# A nanobody against a bacterial acetyltransferase

The surface this nanobody covers on its target, a bacterial acetyltransferase, takes in a patch of strands, one face of a helix and the tail of the chain.

Target sequence: MSEPTITDVPEQHRYEISVDGVRAGLAAYHDSGDQRDFHHTEIDKAFGGQGLASKLIAYALADTKAAGKQIVPSCSFVEAYVAKHPEYAAQ

Starting nanobody: QVQLVESGGGLVQAGGSLRLSCAASGFTVEGSSSRWYRQAPGKEREWVAAITGILGDAYYADSVKGRFTISRDNAKNTVYLQMNSLKPEDTAVYYCNVFKKDSSGRWNYYWGQGTQVTVSA

Co-folded model of the target and the binder:
Amino acid sequence: MSEPTITDVPEQHRYEISVDGVRAGLAAYHDSGDQRDFHHTEIDKAFGGQGLASKLIAYALADTKAAGKQIVPSCSFVEAYVAKHPEYAAQ
Amino acid sequence: QVQLVESGGGLVQAGGSLRLSCAASGFTVEGSSSRWYRQAPGKEREWVAAITGILGDAYYADSVKGRFTISRDNAKNTVYLQMNSLKPEDTAVYYCNVFKKDSSGRWNYYWGQGTQVTVSA
Repeated sequence: MSEPTITDVPEQHRYEISVDGVRAGLAAYHDSGDQRDFHHTEIDKAFGGQGLASKLIAYALADTKAAGKQIVPSCSFVEAYVAKHPEYAAQ
Repeated sequence: QVQLVESGGGLVQAGGSLRLSCAASGFTVEGSSSRWYRQAPGKEREWVAAITGILGDAYYADSVKGRFTISRDNAKNTVYLQMNSLKPEDTAVYYCNVFKKDSSGRWNYYWGQGTQVTVSA
């Protein structure tokens, strides 16, 4: 099994996760100033049950924090992730 | 003016219970992520519990899981922390923290001033 590849695709306003060259999911965002609002997360059914959503969000939030942007968790998956990983909450 | 005011702290014997309140004024807690933190003397502030704004799910640090319960009462504009089976290591200043969109559309964190909890052996 190949390890998934996660990339930022800024022209599409989303992070994408791929397995063996096939896009398996995405995390859509909207930037407003220094805030990045993660409003939608999805994993294609064919790739479900493999922890890909957690890997995708882990990468996306770390990348966003490294870019100096504040994370806004507008979708329930990202909100739950931030609740469990408080380093992405209040500075 | 936006304010968070913690209350309900005090001195309690080990094994006892306390209920902390975080009353908000100047904005509503409905739909916001809310958290409790604590800081013991000489230690870094540590996260204790969170309640999500969208689904209302609760999450806890391992050290308090099963003993503490976070909740939110939107009608009273208040977040609570029920603390049961208290131990001396729970002694700390407890802070509430809320993440909420302001009137300009920007998301901000709001902190209270803290309430002291002291658990005697």

Every structure and outcome here comes from computation, with no affinity measured. Residues are numbered sequentially along each chain, not by an antibody scheme, and all swaps are in the binder. Each variant is made from and compared with the template, the best design so far.

## The strand patch and the helix face

What happens when F99V puts a small, branched side chain in place of a ring in CDR3?

Result: The swap is expected to reduce affinity. Binder F99 rests against the target's V72 and P73, while valine holds no lasting contact, probably because it is too short. Contacts shift elsewhere too: binder Y109 gains a hydrogen bond to the backbone of target I71, and binder I54 loses its backbone bond to target E79.

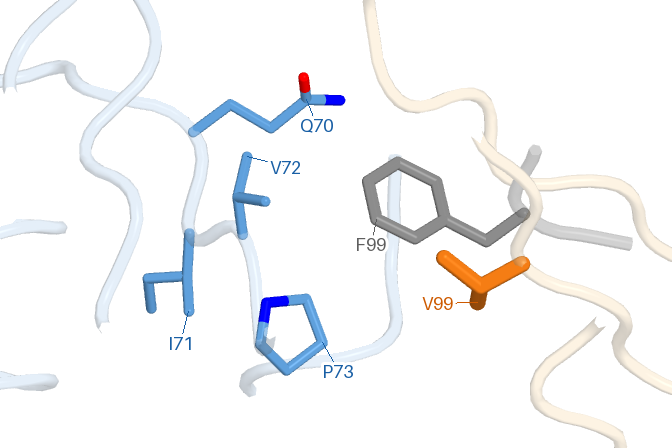
F99V is shown near target Q70, I71, V72 and P73, with the old side chain gray, the new one orange and target residues blue. Dashes in these pictures mark polar contacts in a single prediction; the description keeps to bonds found in a majority of the models.

How does G53E, which adds an acidic side chain to CDR2, fare?

Result: A large drop in affinity is expected. The glycine backbone hydrogen-bonds to target E79 on the helix, and with glutamate the binder cannot be placed reliably. Repulsion between two acids is a plausible cause, as is crowding.

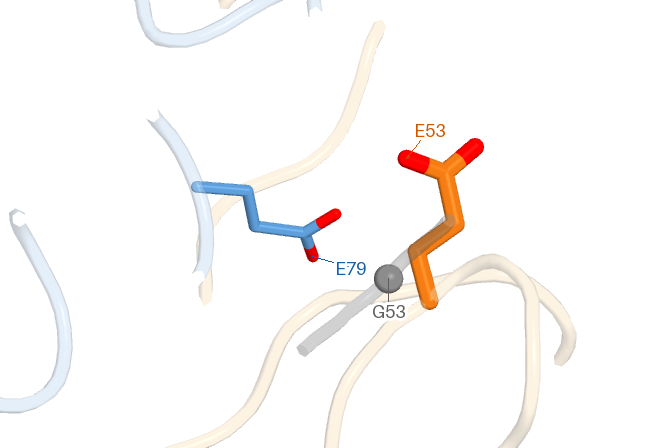
G53E is shown beside target E79.

What comes of removing a hydroxyl from CDR1 with S34A?

Result: Affinity is expected to stay about the same, so the template keeps serine. Neither residue is in steady contact with the target, which may explain the indifference.

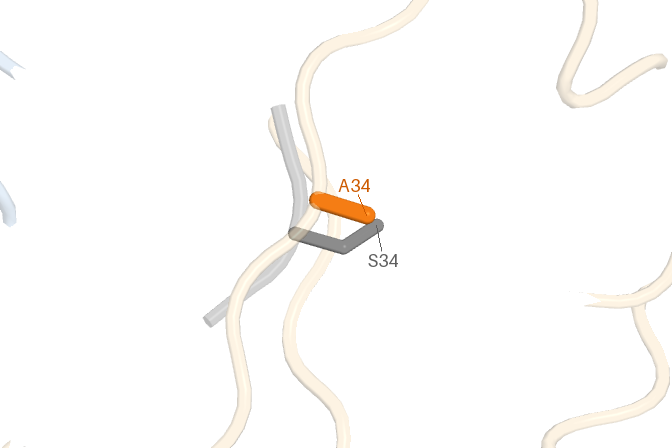
S34A is shown with no target residue close enough to draw.

And T52V, which trades a hydroxyl for a methyl in CDR2?

Result: This is expected to reduce affinity sharply. Binder T52 lies against target E79, and the valine variant yields no trustworthy complex. The two side chains are nearly the same shape, so the hydroxyl probably matters, perhaps by suiting the charged neighbour or supporting the loop.

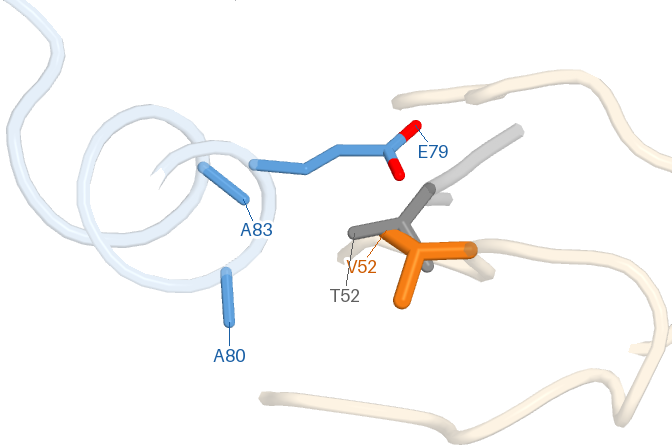
T52V is shown with target E79, A80 and A83.

What if S33T adds a methyl in CDR1 while keeping the hydroxyl?

Result: The swap is expected to enhance affinity, and it enters the template. Serine only grazes target E79, whereas threonine hydrogen-bonds to it, possibly because branching holds the hydroxyl in a useful direction. Binder Y37, in the framework, also gains a hydrogen bond to the backbone of target A90.

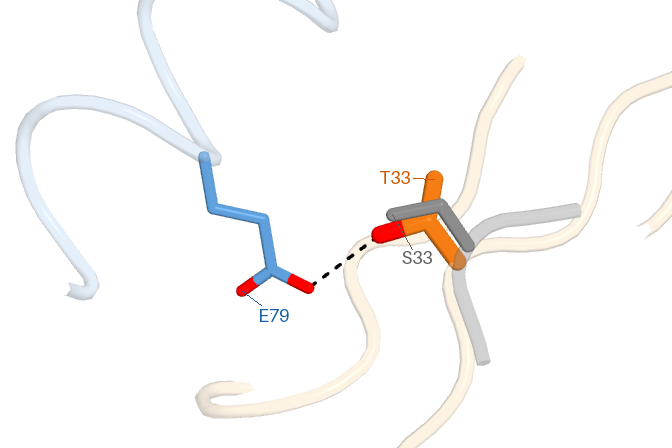
S33T is shown next to target E79.

## The binder's loops across the site

What do T52I, I54L and L55F in CDR2 do together with F99L in CDR3?

Result: They are expected to reduce affinity greatly. The three original CDR2 residues touch target C75, S76 and E79 between them, and binder F99 covers target V72 and P73. No dependable arrangement emerges for the variant. Losing the hydroxyl at 52 and the ring at 99 echoes earlier setbacks, but no one swap can be blamed.

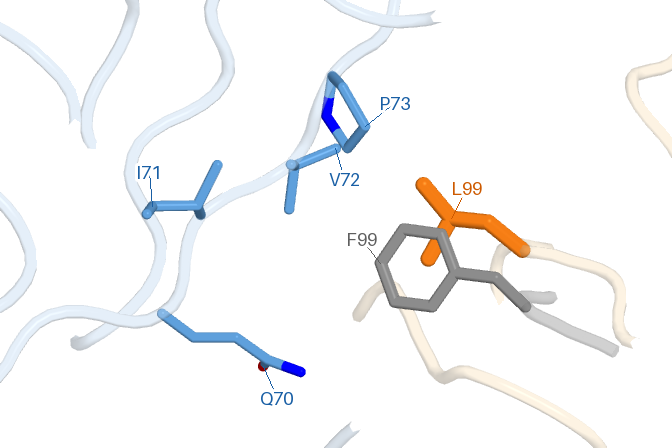
F99L is shown with target Q70, I71, V72 and P73.

How about changing all three loops with R35W, G53N, Y59K and R106N?

Result: Expected affinity falls steeply. In the template, binder R35 meets target A89, binder G53 bonds to target E79, binder Y59 lies along the helix, and binder R106 forms a salt bridge with target D34. With all four altered, the binder's position becomes uncertain and the effects cannot be separated.

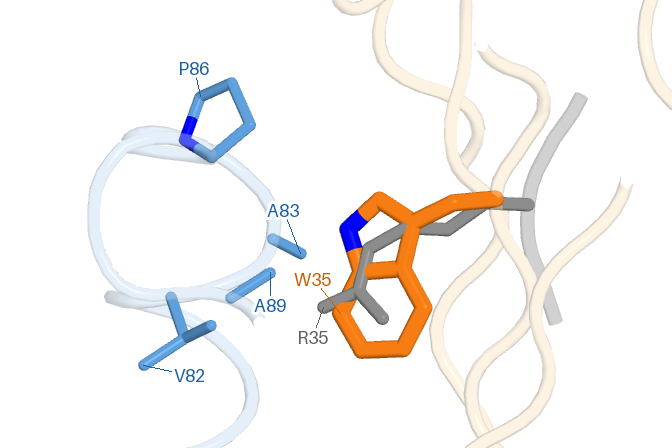
R35W is shown with target V82, A83, P86 and A89.

Where does another set spanning the loops, G31S, G53S, W107Y and N108E, lead?

Result: It is expected to enhance affinity, and all four swaps carry forward. Binder S53 keeps the backbone bond to target E79 and adds another hydrogen bond to it. Binder Y107, like the tryptophan, touches target V72 and bonds through the backbone to target Q35. Binder positions 31 and 108 have no stable contact before or after.

Elsewhere, binder F99 picks up target Q70 and binder Y109 bonds to the backbone of target A90, while binder I54 lets go of target C75, S76 and E79. The serine's extra bond is an appealing explanation, though no variant isolates it.

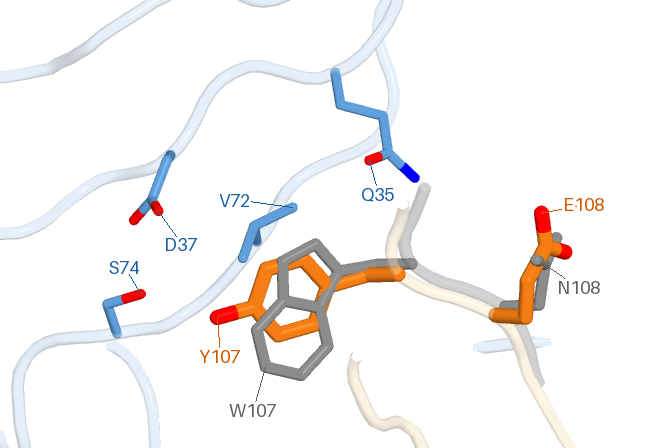
W107Y and N108E are shown with target Q35, D37, V72 and S74.

What is the effect of taking a charge out of CDR1 with E30S?

Result: Little change in affinity is expected, and the template stands. Neither glutamate nor serine engages the target steadily from this position.

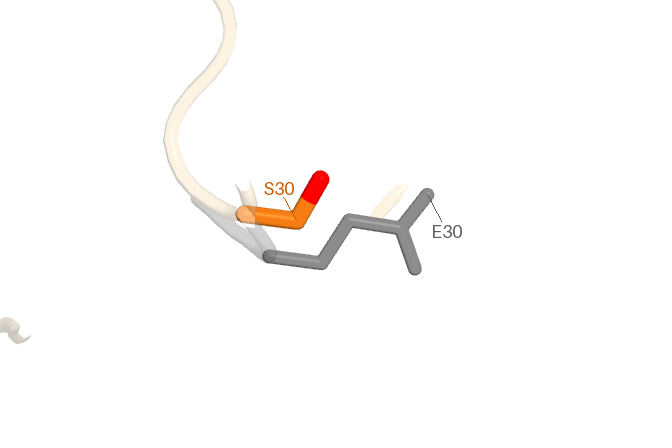
E30S is shown without target residues, none being near enough to draw.

What follows from S53K and Y59Q in CDR2, joined by R106H and Y107E in CDR3?

Result: The combination is expected to reduce affinity severely. The outgoing residues touch target E79, A83 and K84 on the helix, and target D34, Q35 and V72 around the strands. The variant finds no convincing fit, perhaps because both sides of the interface are disturbed at once.

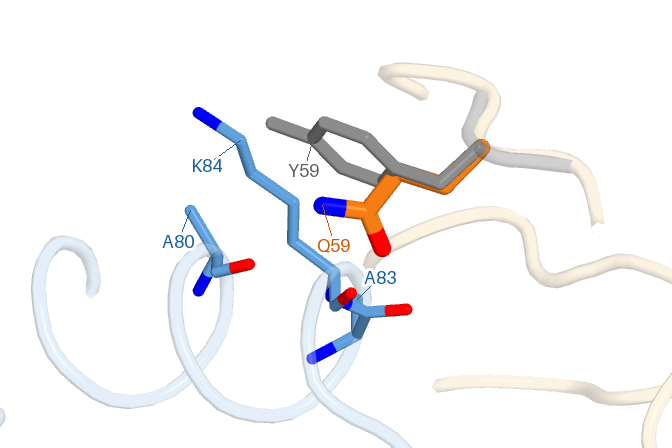
Y59Q is shown with target A80, A83 and K84, the variant overlaid on the earlier design's pose.

## Where CDR3 meets the strands

How does a larger ring in CDR3, F99W, compare?

Result: Tryptophan is expected to reduce affinity markedly. Phenylalanine now sits against target Q70, V72 and P73, and its replacement leaves the modelled complex unreliable. Since valine also does worse, the site seems to select for size and shape as well as hydrophobicity.

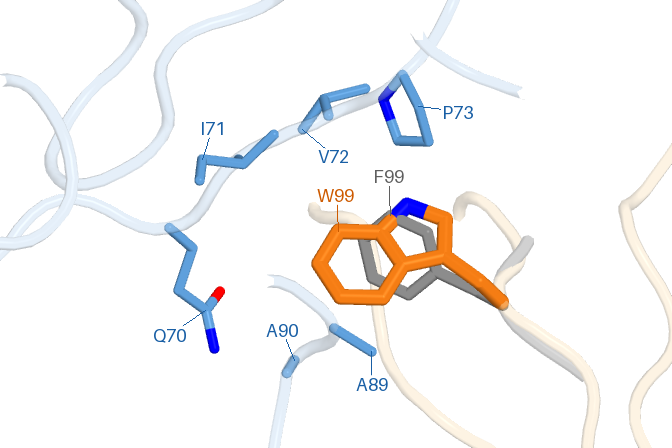
F99W is shown with target Q70, I71, V72, P73, A89 and A90.

What does R106G, a change to glycine further along CDR3, bring?

Result: A large loss of affinity is expected. Binder R106 pairs with target D34 and leans on target Q35, and without it no clear docking emerges. The missing salt bridge is a likely reason, although glycine may also loosen the loop.

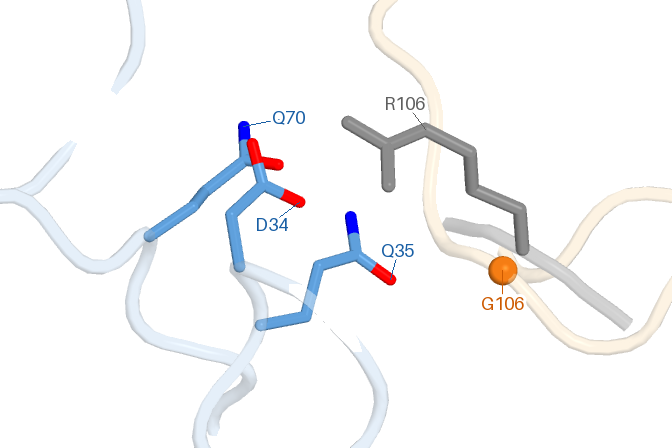
R106G is shown with target D34, Q35 and Q70, the variant superimposed on the earlier design's pose.

## Helix, strands and tail

What happens when Y59F takes the hydroxyl off a CDR2 ring?

Result: The swap is expected to enhance affinity and joins the template. The tyrosine touches target A83 and K84. Phenylalanine keeps both and recovers target A80, a contact present in the starting design. A wholly nonpolar ring may sit more comfortably on these alanines.

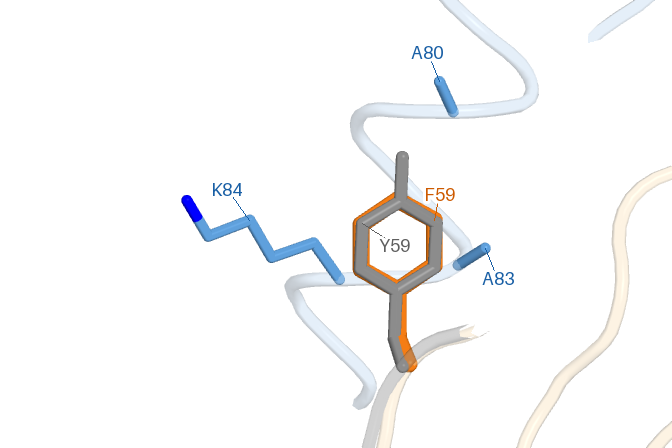
Y59F is shown with target A80, A83 and K84.

How does T33R in CDR1 fare alongside F99M, R106Y and Y109H in CDR3?

Result: Together they are expected to reduce affinity greatly. They replace the binder's hydrogen-bond donor to target E79, its ring on the strands, its salt-bridge partner for target D34 and its tyrosine on target A89 and A90. The resulting structure is too uncertain to show what the new residues do.

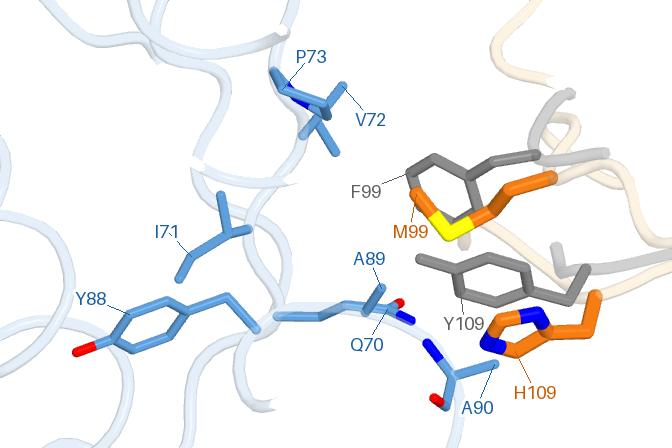
F99M and Y109H, overlaid on the earlier design's pose, are shown with target Q70 to P73 and Y88 to A90.

What of three aromatic residues, T52H and S53Y in CDR2 and R106Y in CDR3?

Result: Affinity is expected to be far lower. The small binder residues T52 and S53 both meet target E79, where rings may not fit, and tyrosine cannot supply arginine's charge to target D34. These remain inferences, since the variant has no well-defined placement.

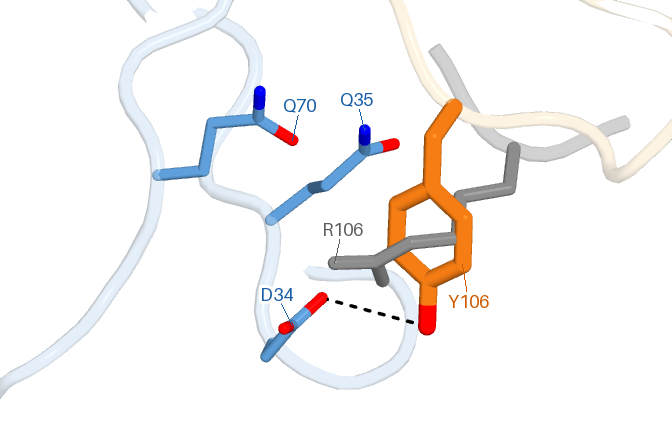
R106Y is shown with target D34, Q35 and Q70.

Suppose F99K brings a positive charge into CDR3: what then?

Result: Lysine is expected to reduce affinity sharply, and no credible complex is modelled. A flexible, charged chain is probably a poor substitute for a flat ring against target Q70, V72 and P73, the latter two being nonpolar.

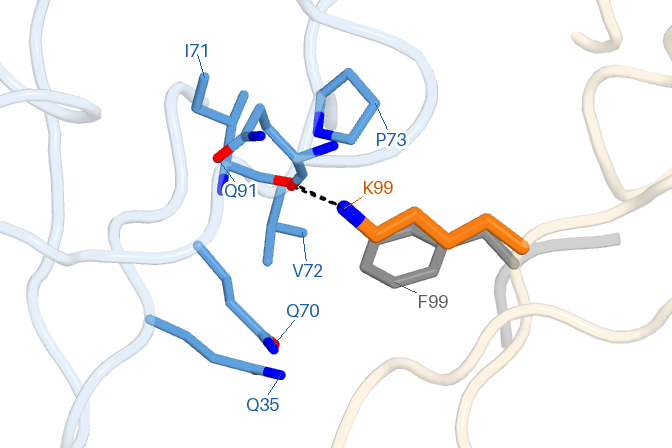
F99K is shown with target Q35, Q70 to P73 and Q91.

What does E30S in CDR1 do when combined with I54R and D57E in CDR2?

Result: The trio is expected to enhance affinity and is carried forward. Binder positions 30 and 54 hold no lasting contact before or after, and position 57 goes from none to merely brushing target A80. The contacts do not explain the gain. E30S alone makes little difference in an earlier template, which points toward the other two swaps or the combination.

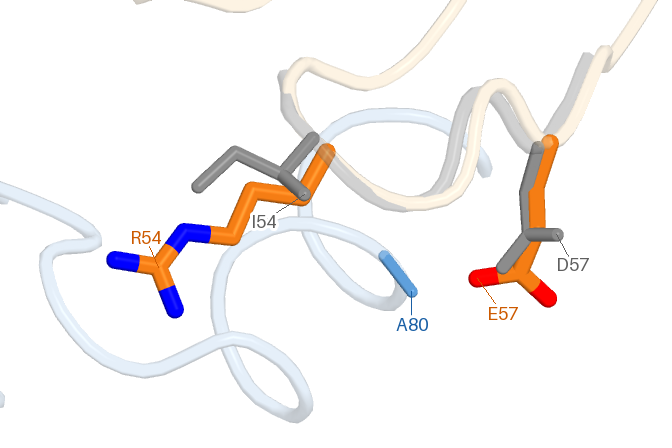
D57E and I54R are shown with target A80.

How does F99N, with its small polar amide in CDR3, turn out?

Result: Asparagine is expected to reduce affinity, so phenylalanine stays. The contacts with target Q70, V72 and P73 disappear at this position, and the binder's framework residues Y37 and W111 lose their hold on target A90. Binder K101 gains a salt bridge to target D37 and binder Y107 reaches target P73, apparently without making up the loss.

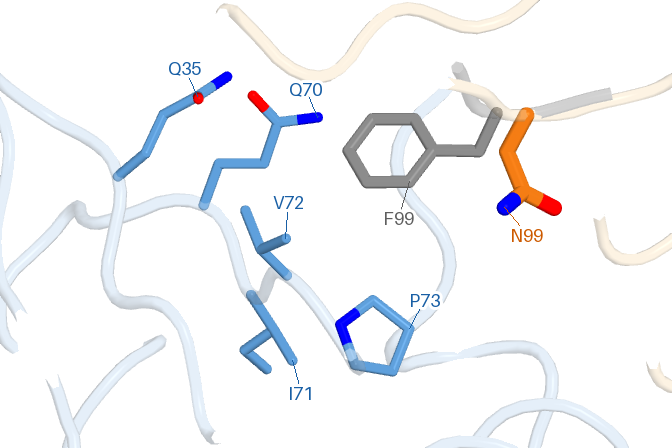
F99N is shown with target Q35 and Q70 to P73.

## The whole interface

The best design overall carries E30S, G31S, S33T, G53S, I54R, D57E, Y59F, W107Y and N108E. Its interface is modelled with confidence, and its predicted affinity is far above that of the starting nanobody.

Final sequence: QVQLVESGGGLVQAGGSLRLSCAASGFTVSSSTSRWYRQAPGKEREWVAAITSRLGEAFYADSVKGRFTISRDNAKNTVYLQMNSLKPEDTAVYYCNVFKKDSSGRYEYYWGQGTQVTVSA

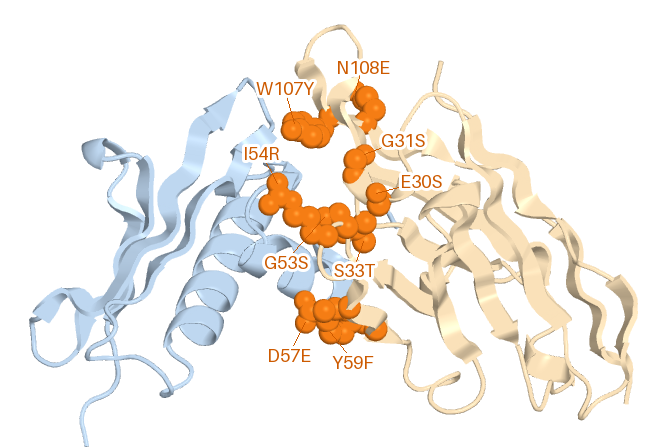
The final complex is shown with the target pale blue, the binder pale orange and side chains that differ from the start as orange spheres.

So what does this target want from a binder? Around target E79, the predictions favor small hydroxyl-bearing side chains: threonine at binder positions 33 and 52, and serine at 53, though that serine arrives only as part of a group. Further along the helix, they favor phenylalanine at binder 59, lying over target A80, A83 and K84.

On the strands, they prefer phenylalanine at binder 99 to every alternative tried, and arginine at 106 to pair with target D34. At binder 107, tyrosine and tryptophan make the same contacts. The best design also keeps binder R35, Y37, Y109 and W111 around target A89 and A90, binder W47 on target P86 and binder A50 on target A83, although none of these is tested alone.

The predictions argue against smaller, larger or charged replacements at binder 99, against losing the hydroxyl at 52 or the arginine at 106, and against an acid at 53. Every variant that puts a bulky residue at 33, 52 or 53 also fares poorly. Binder positions 30 and 34, which make no steady contact, accept the small side chains tried there with little expected effect on affinity.